Interviewer: What is the target?

Designer: A T9SS C-terminal target domain-containing protein from Ignavibacteria, possibly just one domain of it. The binder is a nanobody.

Interviewer: The target sequence is: MDFDGSFKFSEAVEIEINVPIKFSLKQNYPNPFNPSTTIKFSIPIAEFVALKIYDVLGSEVATLVNEEKPAGFYEVKFDASNLVSGFYFYRLQTGSFVETKKMMLVK

The starting nanobody is: QVQLQESGGGLVQAGGSLRLSCAASGNIPLGDWDGWYRQAPGKEREFVAAIIDNGSTFYADSVKGRFTISRDNAKNTVYLQMNSLKPEDTAVYYCASFVNFYWGQGTQVTVSS

The predicted pose of the binder on its target:
């Protein structure tokens, strides 16, 4: 925990107002999609974040996020122009949070 | 044990019709996102048709207008009506439930010219 004096407490309160209280992974929009969709998620603490796309056989077809992310709300655009129509899954994975959702590409 | 079971495959002449069934047993729920994929020898498994939770249906371009997916929730069964069959429809057809990521074992469809 980094402590930097009274001035930092005022800014920390403002940061807490703009910081998510929980991890979340939202359903992509649009869904079904062609060929682009947006995936939203939230991180309440800084953590290593993986957001990956898989086909129905479990093979990874895209990596959208694979890095340390500060606390915040995130939007990631996924462009599936090079993929075929069908079901896909996206999984948000951090240290203690894992959630998977499904999406439908209709070209 | 197998919890999704396809049936209705077989040998058919081009222009003919077949109706595939996919019955779910045990605790596998159908009625959310369900679908059919197929795999021809030497090719990757490809999307054929889907029916989603609100009943909307989607088809691969190669089968649109010829194939119809439907679902009977009371029987926990998904169907694929295949009309105007072509030799290129020859494949093993797999049913899938995407609530629990289950696949059936597949049923062979062979369309002779």
């Amino acid at each position: 925990m980094d402590f930097d004096g009274s001035f930092k407490f005022s800014e920390a309160v403002e940061i807490e107002i703009n910081v998510p209280i929980k991890f979340s992974l939202k359903q992509n929009y649009p869904n079904p999609f062609n060929p682009s969709t947006t995936i939203k998620f939230s991180i309440p603490i800084a953590e290593f974040v993986a957001l990956k796309i898989y086909d129905v056989l479990g093979s990874e077809v895209a990596t959208l996020v694979n890095e340390e992310k500060p606390a915040g709300f995130y939007e990631v655009k996924f462009d599936a122009s090079n993929l075929v129509s069908g079901f896909y899954f996206y999984r948000l994975q951090t240290g203690s949070f894992v959630e998977t959702k499904k999406m439908m590409l209709v070209k | 044990q197998v919890q999704l079971q396809e049936s209705g495959g077989g040998l058919v002449q081009a222009g003919g019709s077949l109706r595939l069934s996919c019955a779910a047993s045990g605790n596998i729920p159908l009625g959310d996102w369900d679908g059919w994929y197929r795999q021809a020898p030497g090719k990757e498994r490809e999307f054929v048709a889907a029916i989603i939770d609100n009943g909307s249906t989607f088809y691969a371009d190669s089968v649109k207008g010829r194939f119809t997916i439907s679902r009977d929730n009371a029987k926990n069964t998904v169907y694929l009506q295949m009309n105007s069959l072509k030799p290129e429809d020859t494949a093993v057809y797999y049913c899938a439930s995407f609530v629990n990521f289950y696949w059936g074992q597949g049923t062979q469809v062979t369309v002779s010219s």

Where do they meet?

Designer: On a largely hydrophobic patch of target strands and loops, including Val56, Phe87, Phe89 and Met104, with charged Lys102 alongside. All three nanobody CDR loops take part, as do its framework residues Tyr37, Phe47 and Trp103. Numbering is sequential along each chain, without an antibody scheme.

Every structure and outcome here is computed by a model, with nothing measured in an assay. Each step makes substitutions in the template, the best nanobody so far, and is compared with it.

Interviewer: We begin with p.Phe98Leu in CDR3. What does the phenylalanine touch?

Designer: The target's Val56, Phe87 and Phe89. The variant ranks lower, so the template stays. Leucine keeps only Phe87, suggesting that in this setting it covers the patch less well than the ring.

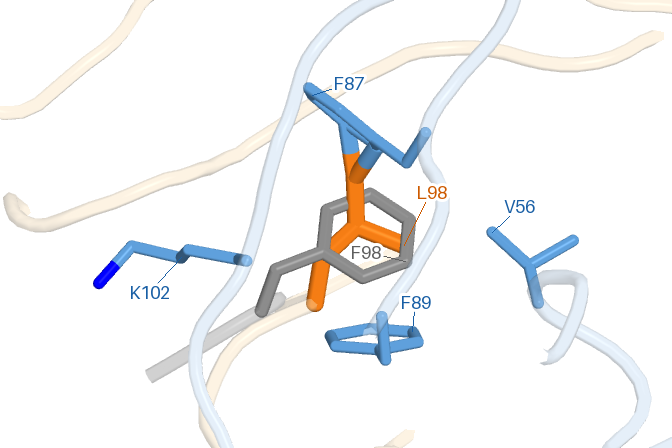
The p.Phe98Leu substitution near target Val56, Phe87, Phe89 and Lys102, with the old side chain gray, the new one orange and target residues blue. These views use one predicted model apiece and draw its polar contacts as dashes; a bond that most other predictions lack is treated as absent in the text.

Interviewer: What about p.Ile52Leu + p.Phe58Tyr + p.Phe101Leu?

Designer: In CDR2, Ile52 has no consistent contact, while Phe58 lies against the target's Pro32 and Val106. In CDR3, Phe101 meets target Phe89. Predicted binding is stronger, and this becomes the template. Leu52 grazes target Pro32 and Phe87, Tyr58 and Leu101 keep their predecessors' partners, and the unchanged Phe98 now also reaches target Lys102. The fit may be snugger, but no single substitution can take the credit.

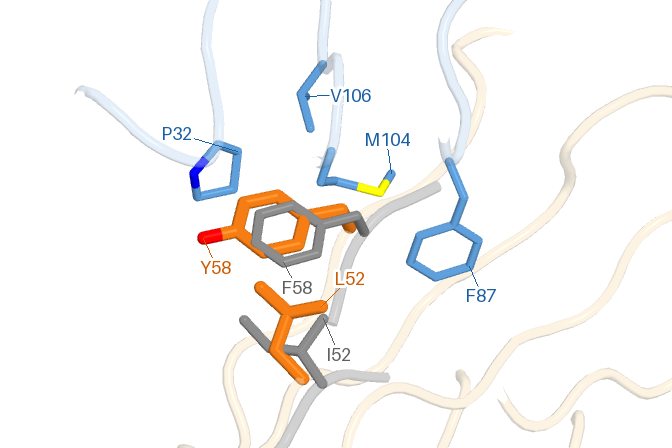
The p.Phe58Tyr and p.Ile52Leu substitutions with target Pro32, Phe87, Met104 and Val106.

Interviewer: And p.Asp34Ala + p.Phe98His + p.Leu101Tyr?

Designer: Asp34, in CDR1, brushes the target's Phe87. Phe98 contacts target Val56, Phe87, Phe89 and Lys102, and Leu101 rests on Phe89. This combination ranks far lower and is dropped. The model cannot place it reliably, so there are no new contacts to read. More polar rings may suit the hydrophobic patch poorly, though losing the aspartate could also matter.

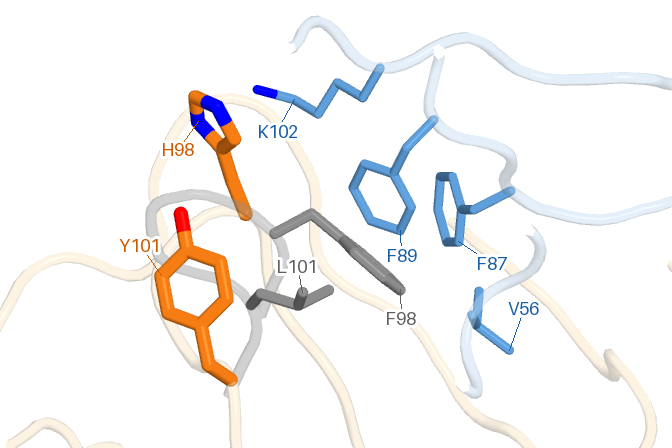
The p.Phe98His and p.Leu101Tyr substitutions, laid onto the template's pose, with target Val56, Phe87, Phe89 and Lys102.

Interviewer: How does p.Phe98Gly fare?

Designer: It removes the ring lying against target Val56, Phe87, Phe89 and Lys102, and is expected to hurt badly. Gly98 holds none of those contacts, and the nanobody's Tyr58 picking up target Met104 does not compensate. Glycine probably leaves a hollow where a nonpolar side chain is needed.

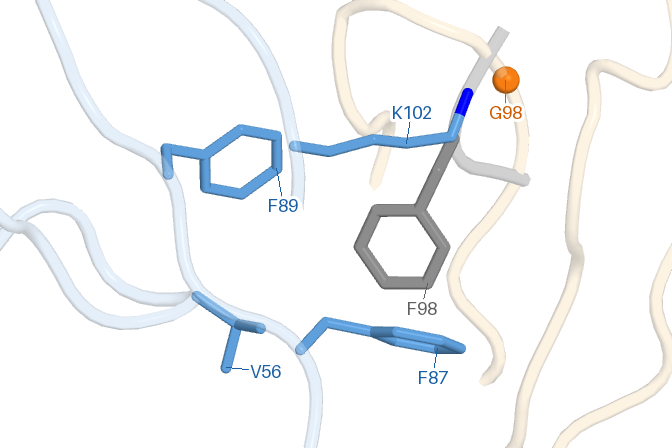
The p.Phe98Gly substitution beside target Val56, Phe87, Phe89 and Lys102.

Interviewer: What happens with p.Leu52Tyr?

Designer: The leucine only skims the target's Pro32 and Phe87. With tyrosine, the nanobody is much less likely to bind, by the model, and no dependable complex emerges. A plausible inference is that the space is too tight for a large, rigid ring.

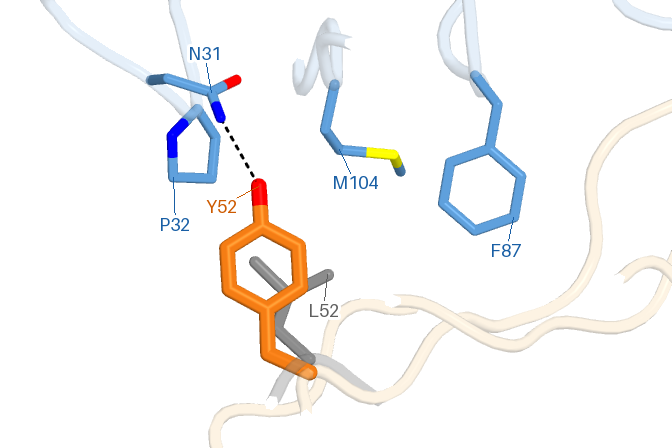
The p.Leu52Tyr substitution with target Asn31, Pro32, Phe87 and Met104.

Interviewer: And p.Leu52Val?

Designer: That replaces the same light touch on target Pro32 and Phe87. It ranks lower, though less drastically than tyrosine, so Leu52 stays. Valine makes no lasting contact. Leucine seems long enough to reach the target without crowding it.

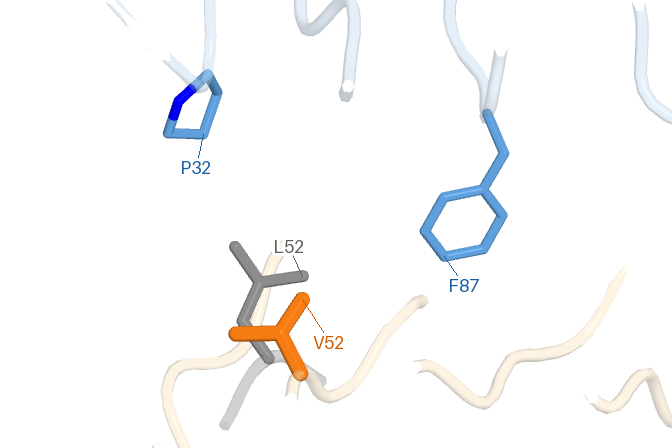
The p.Leu52Val substitution near target Pro32 and Phe87.

Interviewer: Take p.Asp32Ser + p.Tyr58Gln + p.Phe98Val.

Designer: Asp32, in CDR1, forms a salt bridge with the target's Lys102. Tyr58 covers target Pro32 and Val106, and Phe98 sits on the patch around target Phe87. Predicted binding is far weaker, and the placement is uncertain. A charge and two aromatic rings disappear together, so any of those losses could be responsible.

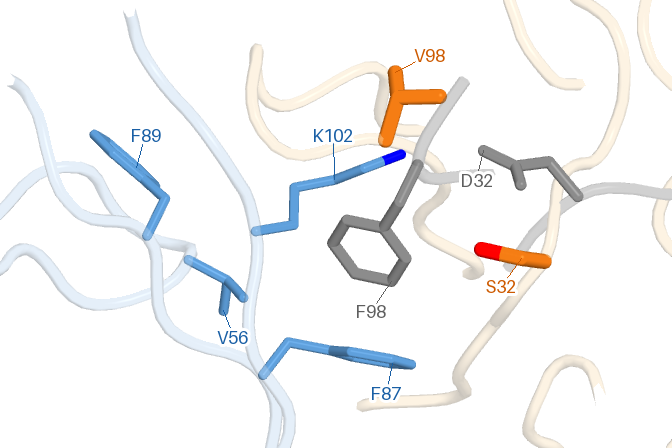
The p.Phe98Val and p.Asp32Ser substitutions with target Val56, Phe87, Phe89 and Lys102.

Interviewer: What does p.Trp33Asp + p.Tyr58Met + p.Leu101Phe do?

Designer: Trp33, in CDR1, spreads across the target's Phe87, Lys102, Met103 and Met104. Tyr58 meets target Pro32 and Val106, and Leu101 meets Phe89. The set is expected to hurt greatly, and the model settles on no trustworthy arrangement. Putting a small charged group where a broad ring sat is likely costly, although this step cannot isolate that effect.

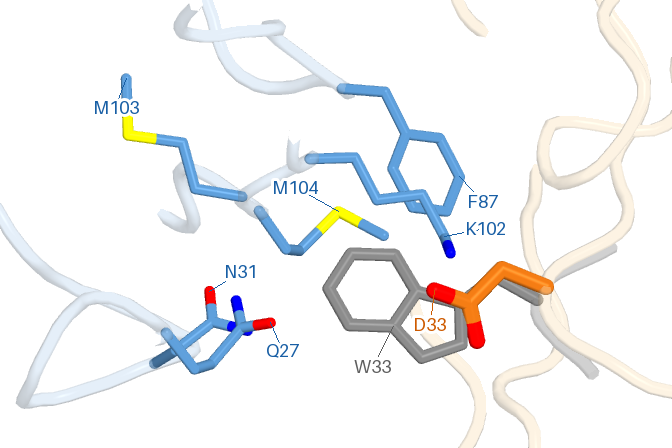
The p.Trp33Asp substitution among target Phe87, Lys102, Met103 and Met104.

Interviewer: And p.Trp33Ile + p.Ala50Val + p.Phe98Leu?

Designer: Trp33 and Phe98 both touch the target's Phe87 and Lys102, among other residues, and Ala50 in CDR2 tucks against target Phe87 and Met104. The variant ranks far lower, again without a reliable complex, and the template stands. All three replacements are hydrophobic, so shape may be the problem: isoleucine covers less than tryptophan, and valine needs more room than alanine.

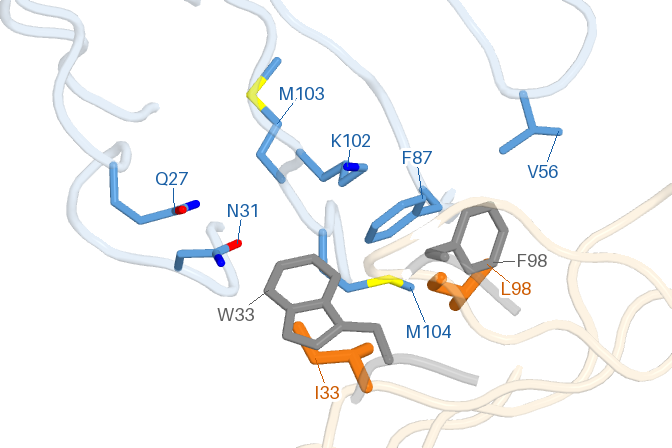
The p.Trp33Ile and p.Phe98Leu substitutions with target Val56, Phe87, Lys102, Met103 and Met104.

Interviewer: What about p.Phe98Leu alone, on the current template?

Designer: Here the phenylalanine touches target Val56, Phe87, Phe89 and Lys102. The variant ranks higher and becomes the template. Leu98 gives up Val56 but holds the rest, whereas in the starting nanobody it held only Phe87. The backgrounds differ at nanobody positions 52, 58 and 101, so those changes presumably let leucine settle better. The same substitution can go either way depending on its surroundings.

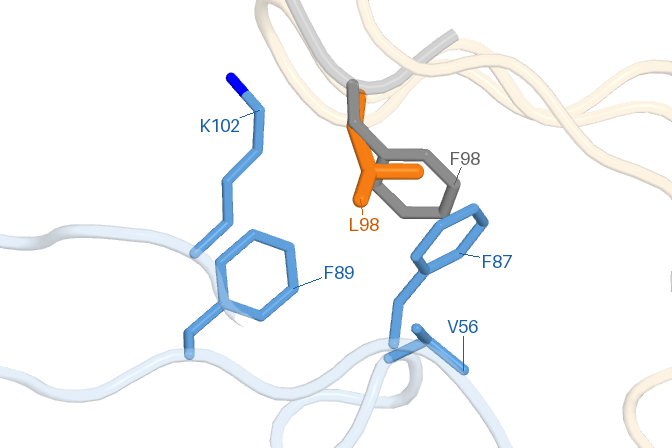
The p.Phe98Leu substitution with target Val56, Phe87, Phe89 and Lys102.

Interviewer: How about p.Asp32Glu + p.Gly35Ser + p.Leu98Trp?

Designer: Asp32 pairs with the target's Lys102, Gly35 in CDR1 just grazes target Phe87, and Leu98 contacts Phe87, Phe89 and Lys102. By the model, this variant is far less likely to bind. Glu32 loses the salt bridge, Ser35 presses on target Phe87, and Trp98 keeps Phe89 and Lys102 but loses Phe87. Added bulk may be shifting the interface out of position.

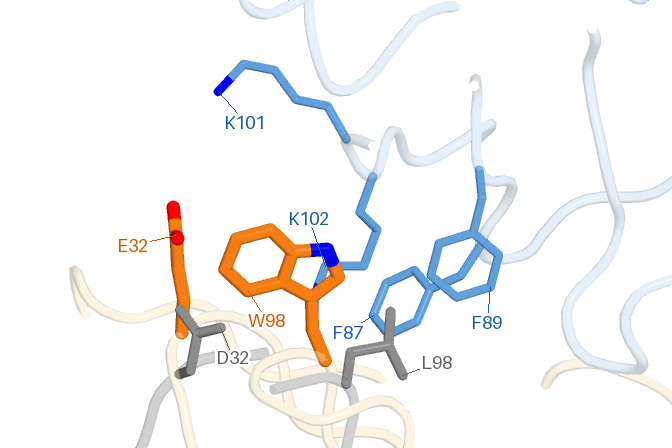
The p.Leu98Trp and p.Asp32Glu substitutions with target Phe87, Phe89 and Lys102.

Interviewer: And p.Asp32Glu + p.Asp34Glu + p.Gly35Ser?

Designer: Asp32 has its salt bridge to target Lys102, while Asp34 and Gly35 lightly touch target Phe87. Predicted binding is much weaker, so the template is unchanged. This time Glu32 keeps the bridge, and Glu34 still brushes target Phe87. Ser35 and Leu52 now lean on that ring, while the nanobody's Tyr37 loses its packing against it. Crowding there may be the cause, and keeping the charge pair is evidently not enough.

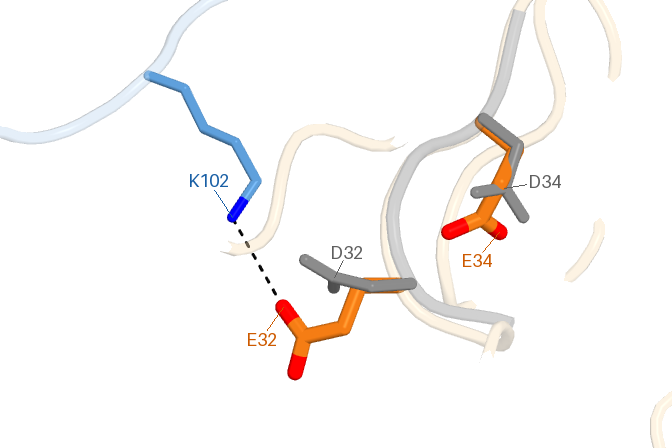
The p.Asp32Glu and p.Asp34Glu substitutions with target Lys102.

Interviewer: What comes of p.Gly35Asp + p.Leu52Met + p.Tyr58His?

Designer: Gly35 and Leu52 both skim the target's Phe87, Leu52 also skims Pro32, and Tyr58 lies on target Pro32 and Val106. The result ranks far lower, with no credible placement. A carboxylate forced against target Phe87 could be unfavorable, but the other substitutions may contribute.

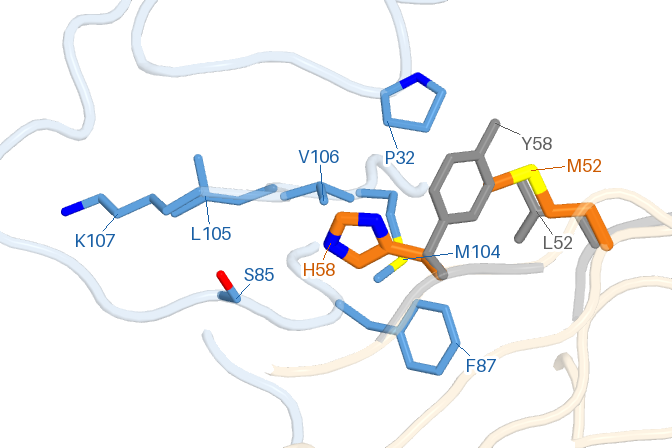
The p.Tyr58His and p.Leu52Met substitutions, laid onto the template's pose, with target Pro32, Phe87, Met104 and Val106.

Interviewer: And p.Asn54Asp?

Designer: Asn54, in CDR2, has no regular partner on the target. The variant ranks about the same, and the template keeps asparagine. Aspartate finds no partner either, so the added charge probably sits too far away to matter.

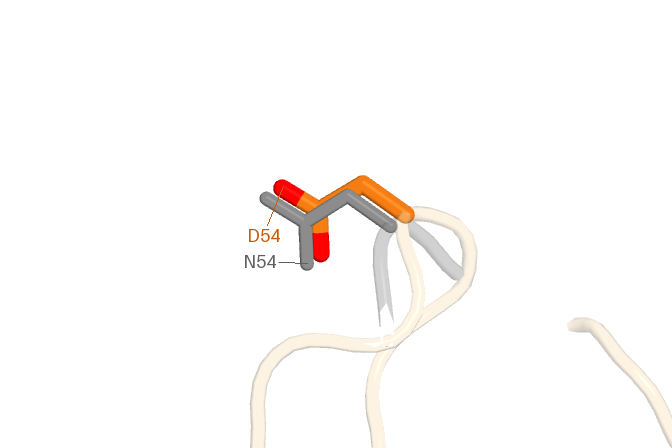
The p.Asn54Asp substitution, with no target residue close enough to be drawn.

Interviewer: What about p.Asp32Tyr?

Designer: It replaces the aspartate paired with target Lys102. That is expected to hurt severely, and Asp32 stays. Tyr32 makes no stable contact, and the nanobody's Leu98 also loses target Phe89. The salt bridge may help align the neighboring hydrophobic contacts, though tyrosine's bulk could be disruptive too.

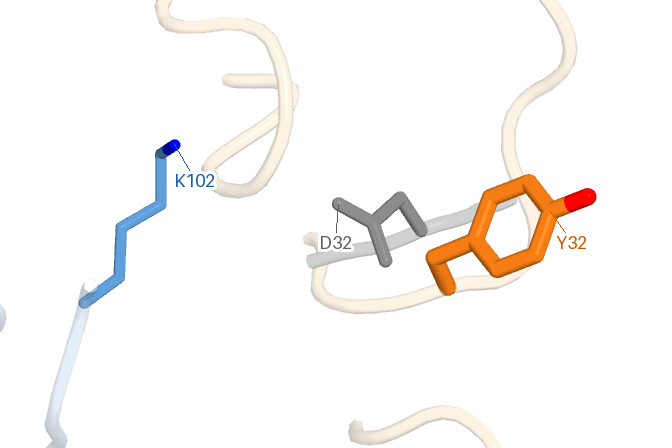
The p.Asp32Tyr substitution beside target Lys102.

Interviewer: And p.Asn100Gly?

Designer: Asn100, in CDR3, makes no consistent contact with the target. Predicted binding is stronger, and this becomes the template. Gly100 makes none either, but the backbone of nearby Leu98 gains a hydrogen bond to target Lys102. Glycine permits backbone angles that other residues find difficult, so it may let the loop adopt a better shape.

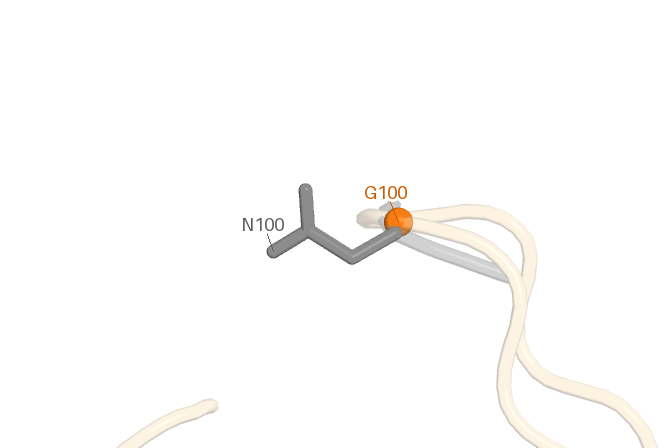
The p.Asn100Gly substitution, with no target residue near enough to be shown.

Interviewer: Which design is best overall?

Designer: That one, carrying p.Ile52Leu + p.Phe58Tyr + p.Phe98Leu + p.Asn100Gly + p.Phe101Leu. It ranks far higher than the start, and the model is confident in its interface, though real binding is unknown.

Its sequence is: QVQLQESGGGLVQAGGSLRLSCAASGNIPLGDWDGWYRQAPGKEREFVAAILDNGSTYYADSVKGRFTISRDNAKNTVYLQMNSLKPEDTAVYYCASLVGLYWGQGTQVTVSS

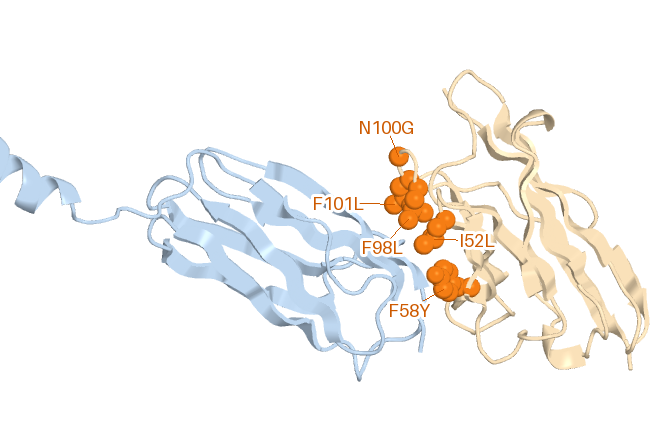
The whole final complex, with the target pale blue, the nanobody pale orange and side chains that differ from the start as orange spheres.

Interviewer: So what does this target want from a binder?

Designer: The predictions favor close hydrophobic packing around the target's Phe87, plus polar contacts to its Lys102. On the nanobody, that means a short acid, Asp32, for the salt bridge and a broad aromatic, Trp33, across target Phe87 and Lys102 to Met104. They favor leucine at 52, and at 98 once the other changes are present, with glycine at 100. Tyr58 covers target Pro32 and Val106, Leu101 covers Phe89, and small Ala50 fits against Phe87 and Met104, though these, like Trp33, are never changed alone.

The unchanged framework carries the rest. Tyr37 meets target Val56 and Phe87 and hydrogen bonds to the latter's backbone. Phe47 lies on target Ser85, Gly86 and Met104, Trp103 on Val56, and Arg45 on Leu57.

The predictions argue against tyrosine at nanobody position 32, tyrosine or valine at 52, and glycine at 98. Less certainly, because the evidence comes from combinations, they discourage shrinking Trp33, enlarging Gly35, or bringing polar groups onto the hydrophobic patch.